# Binder edits against a T9SS type A sorting domain-containing protein

The target is a T9SS type A sorting domain-containing protein from Chitinophagaceae, and the sequence shown may be one domain of it.

Target sequence: MKYFYKILLLFFVFCCINANSYASNDGVFPDKIIRLVQCYPNPAVASINFEIPIQTEKSYILSIYNFIGKKVDEMRLNNGRTTVQLDNYFRGLYVYQVRDKQGELIESGKFQVIR

Starting binder, the first running best: SKEEIVKRFKELKEDNQGLDEDDLNEVKEELKKVKSVEGRRKLLYAMVRSRMKEKGLSDEDFDNNPDSFESVEILFDYLQLELDQ

The two are predicted to dock like this:
């Protein structure tokens, strides 16, 4: 019965390879999965942090865009936490983009300002 | 009221980096091409959504953030005032 061995191998392989299941997405946003930058608090009131938790010597450029897609801030990010004061931000949704020094888009995200 | 619309727009604009004259004129000229008030409102929402998607926002992100609607409505009310000559 040469097919019994093959059926047994298929069953064993099936049990071993289902580990590549997709990450659960039950939260509002998957903010912890494979991200260079962590953005908190969200929503934010007075200030917001952009943190690169991994150790790296690379620096990046953070750009922040308002609800009509206009850039309202730009700054450098290094390893660790960078704090942005929101004194002149109107309440609402903002988009950020993180680029390397060559201008390549690495990551984007969003945050909300509330008063 | 007209005074309230202008006041809310000034608050939106006073974020120093939000809205300059060129941005406002560009949007206003596009809205001018549409005659109905509701048509203009839908167009403004589509323009905002398109610009935000270009920066990486999804349709769900925009739809799930009611404060995004507030800023769009403030801008719309002001521009509609200027177009309602």
């Amino acid at each position: 019965m040469k097919y019994f061995y093959k059926i047994l191998l298929l069953f064993f392989v099936f049990c071993c390879i289902n580990a590549n299941s997709y990450a659960s997405n039950d939260g509002v946003f998957p903010d912890k999965i494979i991200r260079l930058v962590q953005c908190y608090p969200n929503p934010a009131v007075a200030s917001i942090n952009f943190e690169i938790p991994i150790q790296t010597e690379k620096s990046y450029i953070l750009s922040i865009y308002n609800f009509i897609g206009k850039k309202v801030d730009e700054m450098r990010l290094n390893n660790g936490r960078t704090t942005v004061q929101l004194d002149n931000y109107f309440r609402g949704l903002y988009v950020y983009q993180v680029r390397d020094k060559q201008g390549e888009l690495i990551e984007s995200g969003k945050f909300q300002v509330i008063r | 009221s007209k005074e309230e619309i202008v006041k809310r727009f000034k608050e939106l604009k006073e974020d120093n980096q939000g809205l300059d004259e060129d941005d406002l004129n560009e949007v206003k000229e596009e809205l001018k091409k549409v005659k109905s008030v509701e048509g203009r409102r839908k167009l403004l929402y589509a323009m905002v959504r398109s610009r935000m998607k270009e920066k990486g926002l999804s349709d769900e992100d925009f739809d799930n953030n009611p404060d995004s609607f507030e800023s769009v409505e403030i801008l719309f009310d002001y521009l509609q005032l200027e177009l309602d000559q």

Nobody has measured binding here; every structure and every effect described below comes out of a structure prediction model.

1. Once lysine in place of Asp15, isoleucine in place of Val48, threonine in place of Ser68 and lysine in place of Glu82 are in the sequence, predicted affinity is higher. The binder's Asp15, on helix 1, rests against target Tyr89. Lys15 also reaches Asn88 and Phe90, and its side chain hydrogen-bonds to the backbone of Asp87. A positive charge probably suits the neighborhood of acidic Asp87 better than a negative one. On helix 3, Ile48 keeps Val48's contact with target Phe67 and adds Ile68. On helix 5, the Thr68 side chain hydrogen-bonds to the backbone of Leu93, while residue 82 has no steady target contact before or after. The four edits arrive together, so none can claim the gain alone. All four are carried forward.

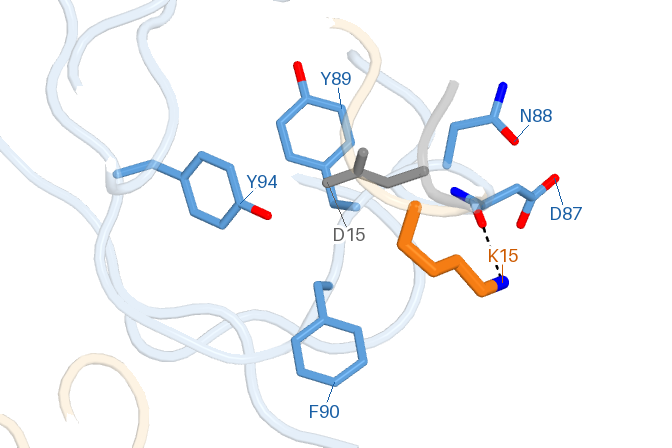
Lysine in place of Asp15, with the old side chain gray, the new one orange, and target residues Asp87, Asn88, Tyr89, Phe90 and Tyr94 blue. These views use one predicted model apiece and draw its polar contacts as dashes; the discussion ignores those that don't recur across predictions.

2. The binding outcome for glutamate in place of Lys15 and lysine in place of Arg51, with the running best as the point of comparison, is a predicted loss. Lys15 holds the backbone of target Asp87 and lies along Asn88, Tyr89 and Phe90; Glu15 keeps only Phe90. On helix 3, Lys51 still lies against target Ile68, as Arg51 does. The likelier weak point is residue 15, where an acid replaces a base near Asp87, though the two edits are not separated. The running best is unchanged.

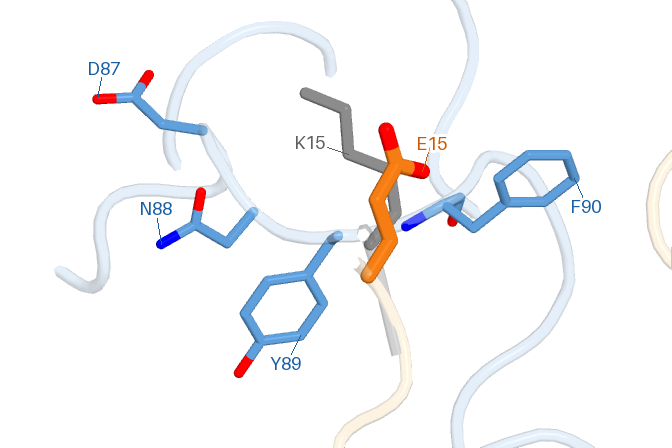
Glutamate in place of Lys15, with target residues Asp87, Asn88, Tyr89 and Phe90.

3. Applied to the running best, leucine in place of Arg51 and isoleucine in place of Leu57 are predicted to disfavor binding. Both new side chains keep the old contacts: residue 51 with target Ile68, and residue 57, in the loop after helix 3, with Leu93, Val95 and Lys110. The differences lie nearby. The binder's Met52 gives up Asn66 for Leu93, and Lys55 loses its backbone hydrogen bond to Gln97. That lost bond may contribute to the drop, but the contacts cannot say which edit causes it. Neither edit is kept.

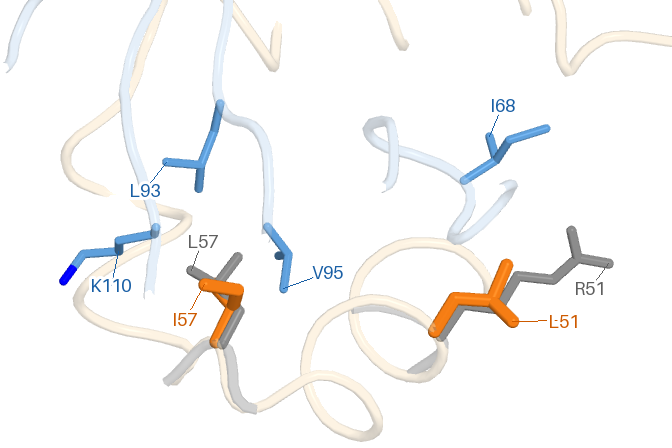
Isoleucine in place of Leu57 and leucine in place of Arg51, with the old binder laid onto the new pose and target residues Ile68, Leu93, Val95 and Lys110.

4. After alanine in place of Leu12, serine in place of Glu54, tryptophan in place of Gly56 and alanine in place of Ser71, the binder likely binds much more loosely. In the running best, Leu12 on helix 1 sits against target Phe67 and Phe90, and Ser71 on helix 5 also meets Phe67. Glu54 and Gly56 make only marginal contact, with Gln97 and Ser108 respectively. The model no longer places this variant reliably on the target, so there are no new contacts to interpret. Trimming Leu12 to alanine probably removes useful nonpolar surface near the two phenylalanines, but four simultaneous edits leave the cause open. The running best stands.

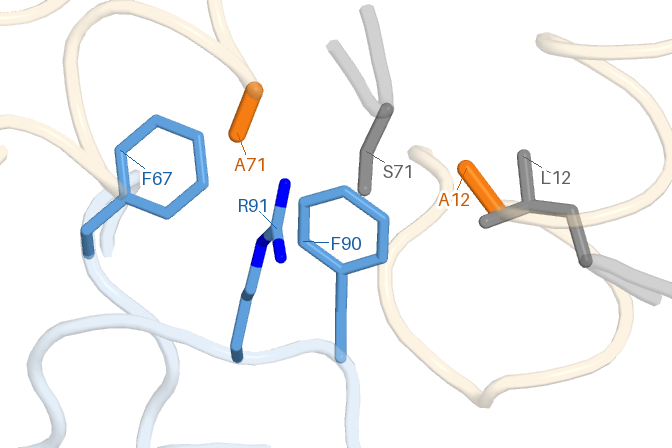
Alanine in place of Ser71 and alanine in place of Leu12, with target residues Phe67, Phe90 and Arg91.

5. Following glutamate in place of Asp23 and glutamate in place of Arg51, this binder is predicted to bind the target more weakly. On helix 2, Glu23 preserves Asp23's salt bridge with target Lys70. On helix 3, Glu51 has only slight contact with Ile68, where Arg51 rests firmly, and the neighboring Met52 loses Asn66. The shorter side chain at 51 may simply cover less of Ile68. Both edits are dropped.

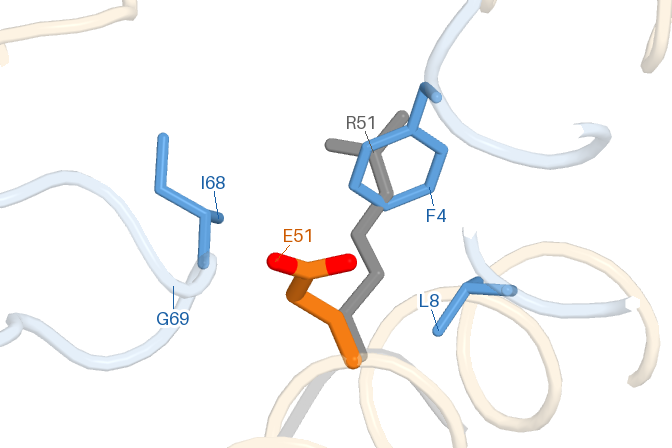
Glutamate in place of Arg51, with the old binder laid onto the new pose and target residues Phe4, Leu8, Ile68 and Gly69.

6. Once tyrosine in place of Gly56 and serine in place of Asp61 are in the sequence, predicted affinity is much lower. Gly56, in the loop after helix 3, has only a light touch on target Ser108; Tyr56 instead lies against Val95. The binder's Leu57 loses both Leu93 and Val95, and Lys55 also loses Val95. On helix 4, Asp61 forms a salt bridge with target Lys110, which Ser61 replaces with a hydrogen bond. An uncharged serine cannot offer lysine the same charge pairing, which may account for part of the loss. The running best keeps Gly56 and Asp61.

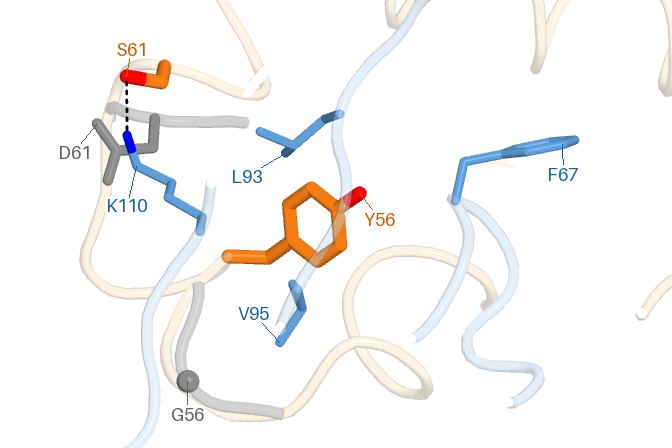
Tyrosine in place of Gly56 and serine in place of Asp61, with the old binder laid onto the new pose and target residues Phe67, Leu93, Val95 and Lys110.

7. The binding outcome for phenylalanine in place of Met52 and aspartate in place of Asn65, with the running best as the point of comparison, is a large predicted loss. On helix 3, Met52 touches target Asn66 and Phe67; Phe52 keeps Phe67 but swaps Asn66 for Leu93. In the loop before helix 5, Asn65 hydrogen-bonds to Gln112, whereas the Asp65 side chain bonds to the backbone of Leu93. Contacts are exchanged more than lost, so they do not explain the size of the drop. Neither edit is adopted.

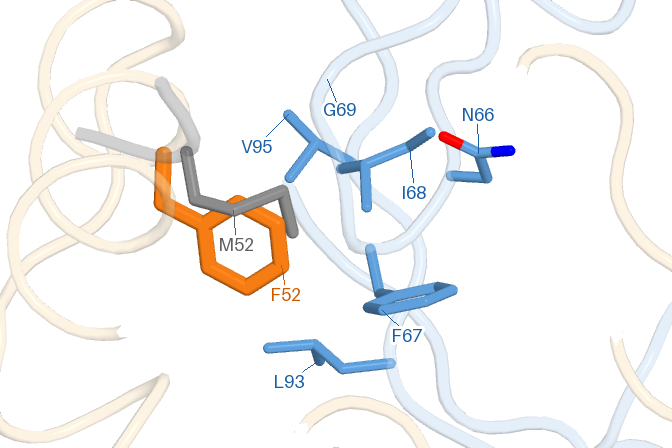
Phenylalanine in place of Met52, with target residues Asn66, Phe67, Ile68, Gly69, Leu93 and Val95.

8. Applied to the running best, alanine in place of Gly18 and tryptophan in place of Ile74 are predicted to disfavor binding. Gly18, in the loop after helix 1, lies at the fringe of target Ile68 and Lys70, and Ala18 keeps only a trace of Lys70. On helix 5, Ile74 grazes Phe90, but Trp74 finds no steady partner. Elsewhere, Lys15 loses Tyr89 and its bond to the Asp87 backbone, while Gln17 gains hydrogen bonds to Asn66 and to the backbone of Asn88. The loss of the Lys15 contacts is a plausible reason for the decline. The running best is retained.

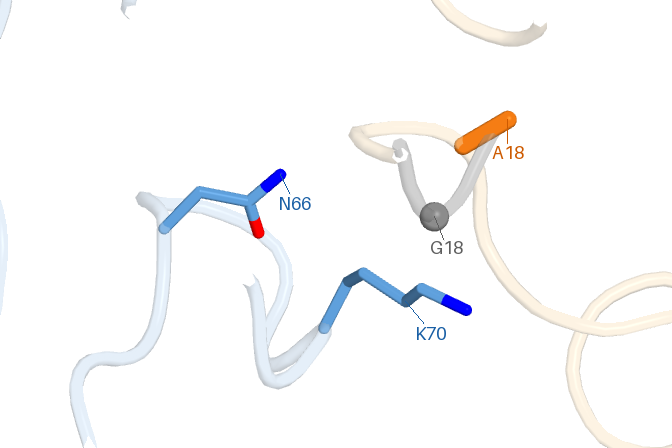
Alanine in place of Gly18, with target residues Asn66 and Lys70.

9. After glutamine in place of Glu11 and arginine in place of Asn16, the binder likely binds about as before. On helix 1, residue 11 stays at the margin of target Phe90 whether it is glutamate or glutamine. In the following loop, Asn16 lies against Phe67, while Arg16 moves to a faint contact with Asn88. The prediction appears tolerant of this pair, although opposing effects could cancel. With no gain, the edits are not carried forward.

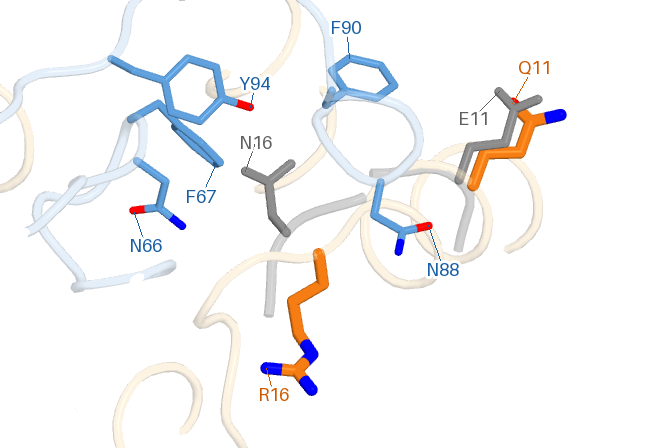
Arginine in place of Asn16 and glutamine in place of Glu11, with target residues Asn66, Phe67, Asn88, Phe90 and Tyr94.

10. Following glutamate in place of Asp23 and tyrosine in place of Lys55, this binder is predicted to bind the target much more weakly. On helix 3, Lys55 spans target Tyr65, Gly69 and Val95, and its backbone hydrogen-bonds to Gln97. Tyr55 retains only Gly69. Glu23 loses the salt bridge that Asp23 makes with Lys70. Tyrosine's bulky ring may fit poorly where lysine's slim chain runs, though the edit at 23 clouds the comparison. Lys55 and Asp23 remain.

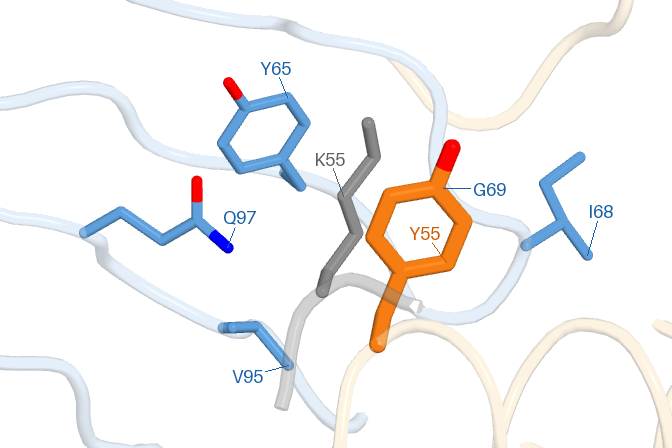
Tyrosine in place of Lys55, with target residues Tyr65, Ile68, Gly69, Val95 and Gln97.

11. Once phenylalanine in place of Lys15, phenylalanine in place of Lys55, phenylalanine in place of Leu57 and glutamine in place of Glu70 are in the sequence, predicted affinity is much lower. Phe15 still covers target Asn88, Tyr89 and Phe90 but cannot bond to the Asp87 backbone. Phe55 touches Tyr65, Gly69, Val95 and Gln97 without the backbone hydrogen bond to Gln97, and Phe57 adds Tyr94 to Leu57's contacts. On helix 5, Gln70 trades Glu70's salt bridge with Arg91 for a hydrogen bond. The added aromatic contact evidently does not compensate, perhaps because polar and charged pairings disappear. None of the four is kept.

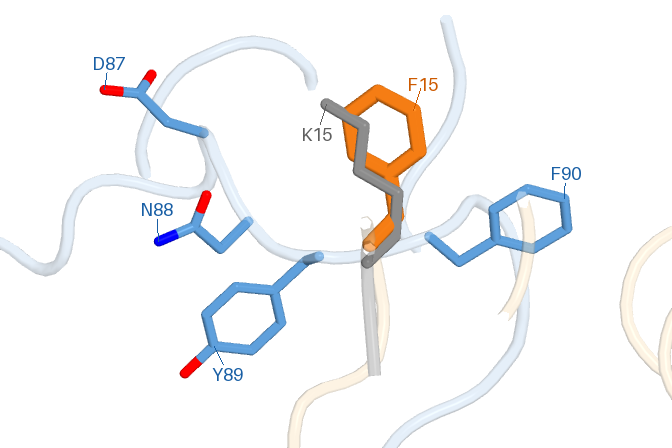
Phenylalanine in place of Lys15, with target residues Asp87, Asn88, Tyr89 and Phe90.

12. The binding outcome for phenylalanine in place of Leu57 and leucine in place of Val72, with the running best as the point of comparison, is a large predicted loss. Phe57 again covers target Leu93, Val95 and Lys110 and gains Tyr94. On helix 5, Leu72 stays against Phe67, just as Val72 does. The binder's Asn16 loses Phe67, and Arg51 exchanges its contact with the Ile68 side chain for a hydrogen bond to that residue's backbone. Both new side chains are larger, which may strain the fit, but the contact changes alone do not show why the loss is large. The running best still carries Leu57 and Val72.

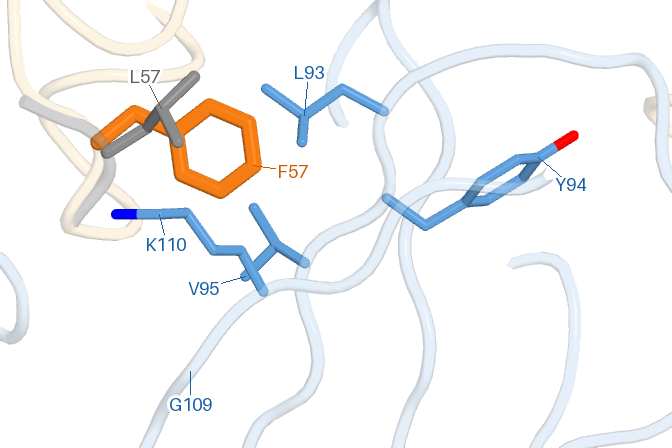
Phenylalanine in place of Leu57, with the old binder laid onto the new pose and target residues Leu93, Tyr94, Val95, Gly109 and Lys110.

13. Applied to the running best, tryptophan in place of Asp67 and arginine in place of Ile74 are predicted to favor binding. Both positions are on helix 5. Asp67 lies against target Arg91, and Trp67 shifts to Gly92. Arg74 comes near Arg91, a pairing of like charges that would not be expected to help by itself. Thr68 loses its bond to the Leu93 backbone, while Met52 gains Val95 and Gln17 gains Val72. The contacts do not clearly explain the improvement, and the edits are not separated. Trp67 and Arg74 both enter the running best.

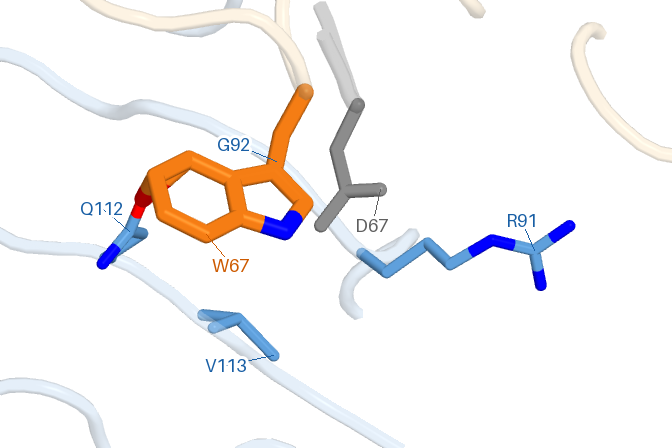
Tryptophan in place of Asp67, with target residues Arg91, Gly92, Gln112 and Val113.

14. After methionine in place of Gln17, leucine in place of Ile48, serine in place of Arg51 and leucine in place of Met52, the binder likely binds much more loosely. In the loop after helix 1, Gln17 contacts target Val72 and makes a backbone hydrogen bond to Asn66; Met17 has no steady contact. On helix 3, Leu48 keeps Phe67 and Ile68, and the Ser51 side chain bonds to the Ile68 backbone. Leu52 keeps Phe67 but loses Asn66 and Val95. Leucine is shorter than methionine and may reach less of the target, though the shares of the four edits are unknown. All are set aside.

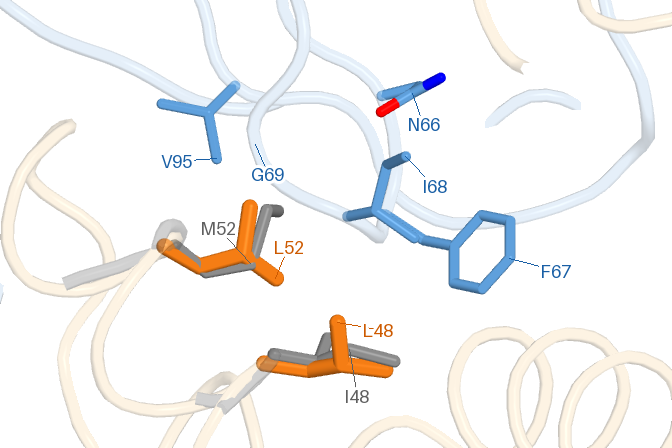
Leucine in place of Met52 and leucine in place of Ile48, with the old binder laid onto the new pose and target residues Asn66, Phe67, Ile68, Gly69 and Val95.

15. Following aspartate in place of Trp67 and valine in place of Thr68, this binder is predicted to bind the target more strongly. The first edit restores the starting residue, now with Arg74 present. Asp67 keeps Trp67's contact with target Gly92 and adds a salt bridge with Arg91 and a hydrogen bond to Gln112. Val68 rests against Leu93, which Thr68 only grazes. The opposite charges of Asp67 and Arg91 offer a reasonable explanation, but Val68 may contribute too. Both edits join the running best.

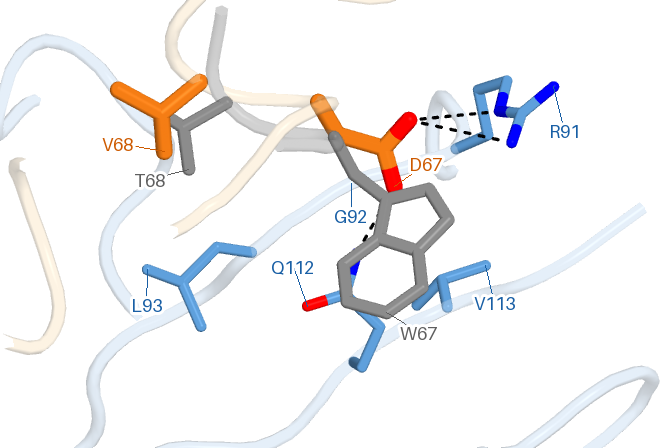
Aspartate in place of Trp67 and valine in place of Thr68, with target residues Arg91, Gly92, Leu93, Gln112 and Val113.

16. Once leucine in place of Gln17 and glutamine in place of Lys55 are in the sequence, predicted affinity is much lower. Leu17 keeps the backbone hydrogen bond to target Asn66 and exchanges Val72 for Phe67 and Ile68. Gln55 retains Gly69 but loses Tyr65 and the backbone hydrogen bond to Gln97. Glutamine is shorter than lysine and may not span the same surface; the edit at 17 prevents a firm assignment. Neither edit is carried forward.

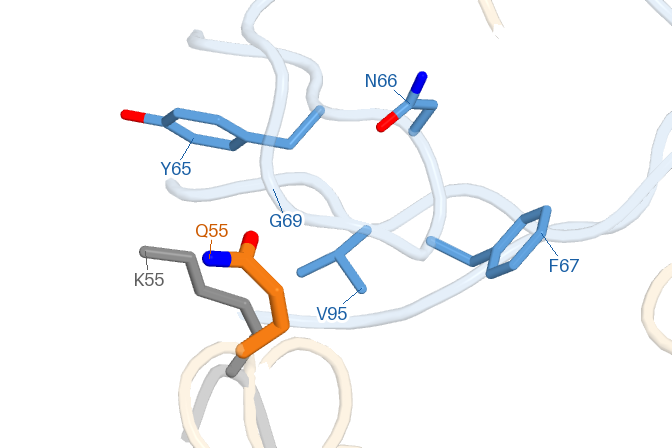
Glutamine in place of Lys55, with the old binder laid onto the new pose and target residues Tyr65, Asn66, Phe67, Gly69 and Val95.

The overall best is therefore the variant from paragraph 15, predicted to bind far better than the starting design. It differs from the start by Lys15, Ile48, Val68, Arg74 and Lys82.

Final binder: SKEEIVKRFKELKEKNQGLDEDDLNEVKEELKKVKSVEGRRKLLYAMIRSRMKEKGLSDEDFDNNPDVFESVERLFDYLQLKLDQ

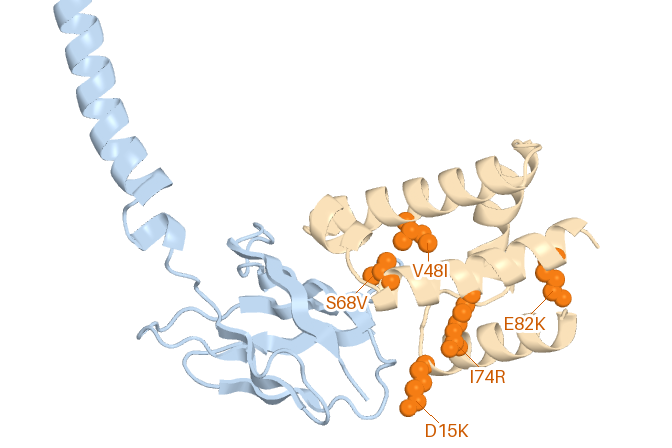
The whole final complex, with the target pale blue, the binder pale orange, and side chains that differ from the start shown as orange spheres.

What this target wants, as far as the predictions show, is a mostly nonpolar center with charges matched around it. Leu12, Met52 and Val72 gather near target Phe67, and Leu57 covers Leu93 and Val95. The predictions favor keeping their size and shape: every variant that changes one of them fares worse, though always alongside other edits. Position 68 appears to suit a small nonpolar valine against Leu93.

Around that center, the predictions favor lysine at 15 near Asp87, and acids at 61 and 67 facing Lys110 and Arg91. Tryptophan at 67 also appears in an improved variant, so the acid there is a preference, not a strict need. Lys55 deserves particular care, since tyrosine, phenylalanine and glutamine all accompany large predicted losses. Arg51 is also best left alone, as every variant replacing it is predicted to be weaker.

The predictions advise against an acid at 15, bulky aromatics at 56 or 57, and exchanging Met52 for phenylalanine or leucine. Because the edits always come in groups, these are well-supported cautions rather than isolated effects, and single changes would be the way to test them.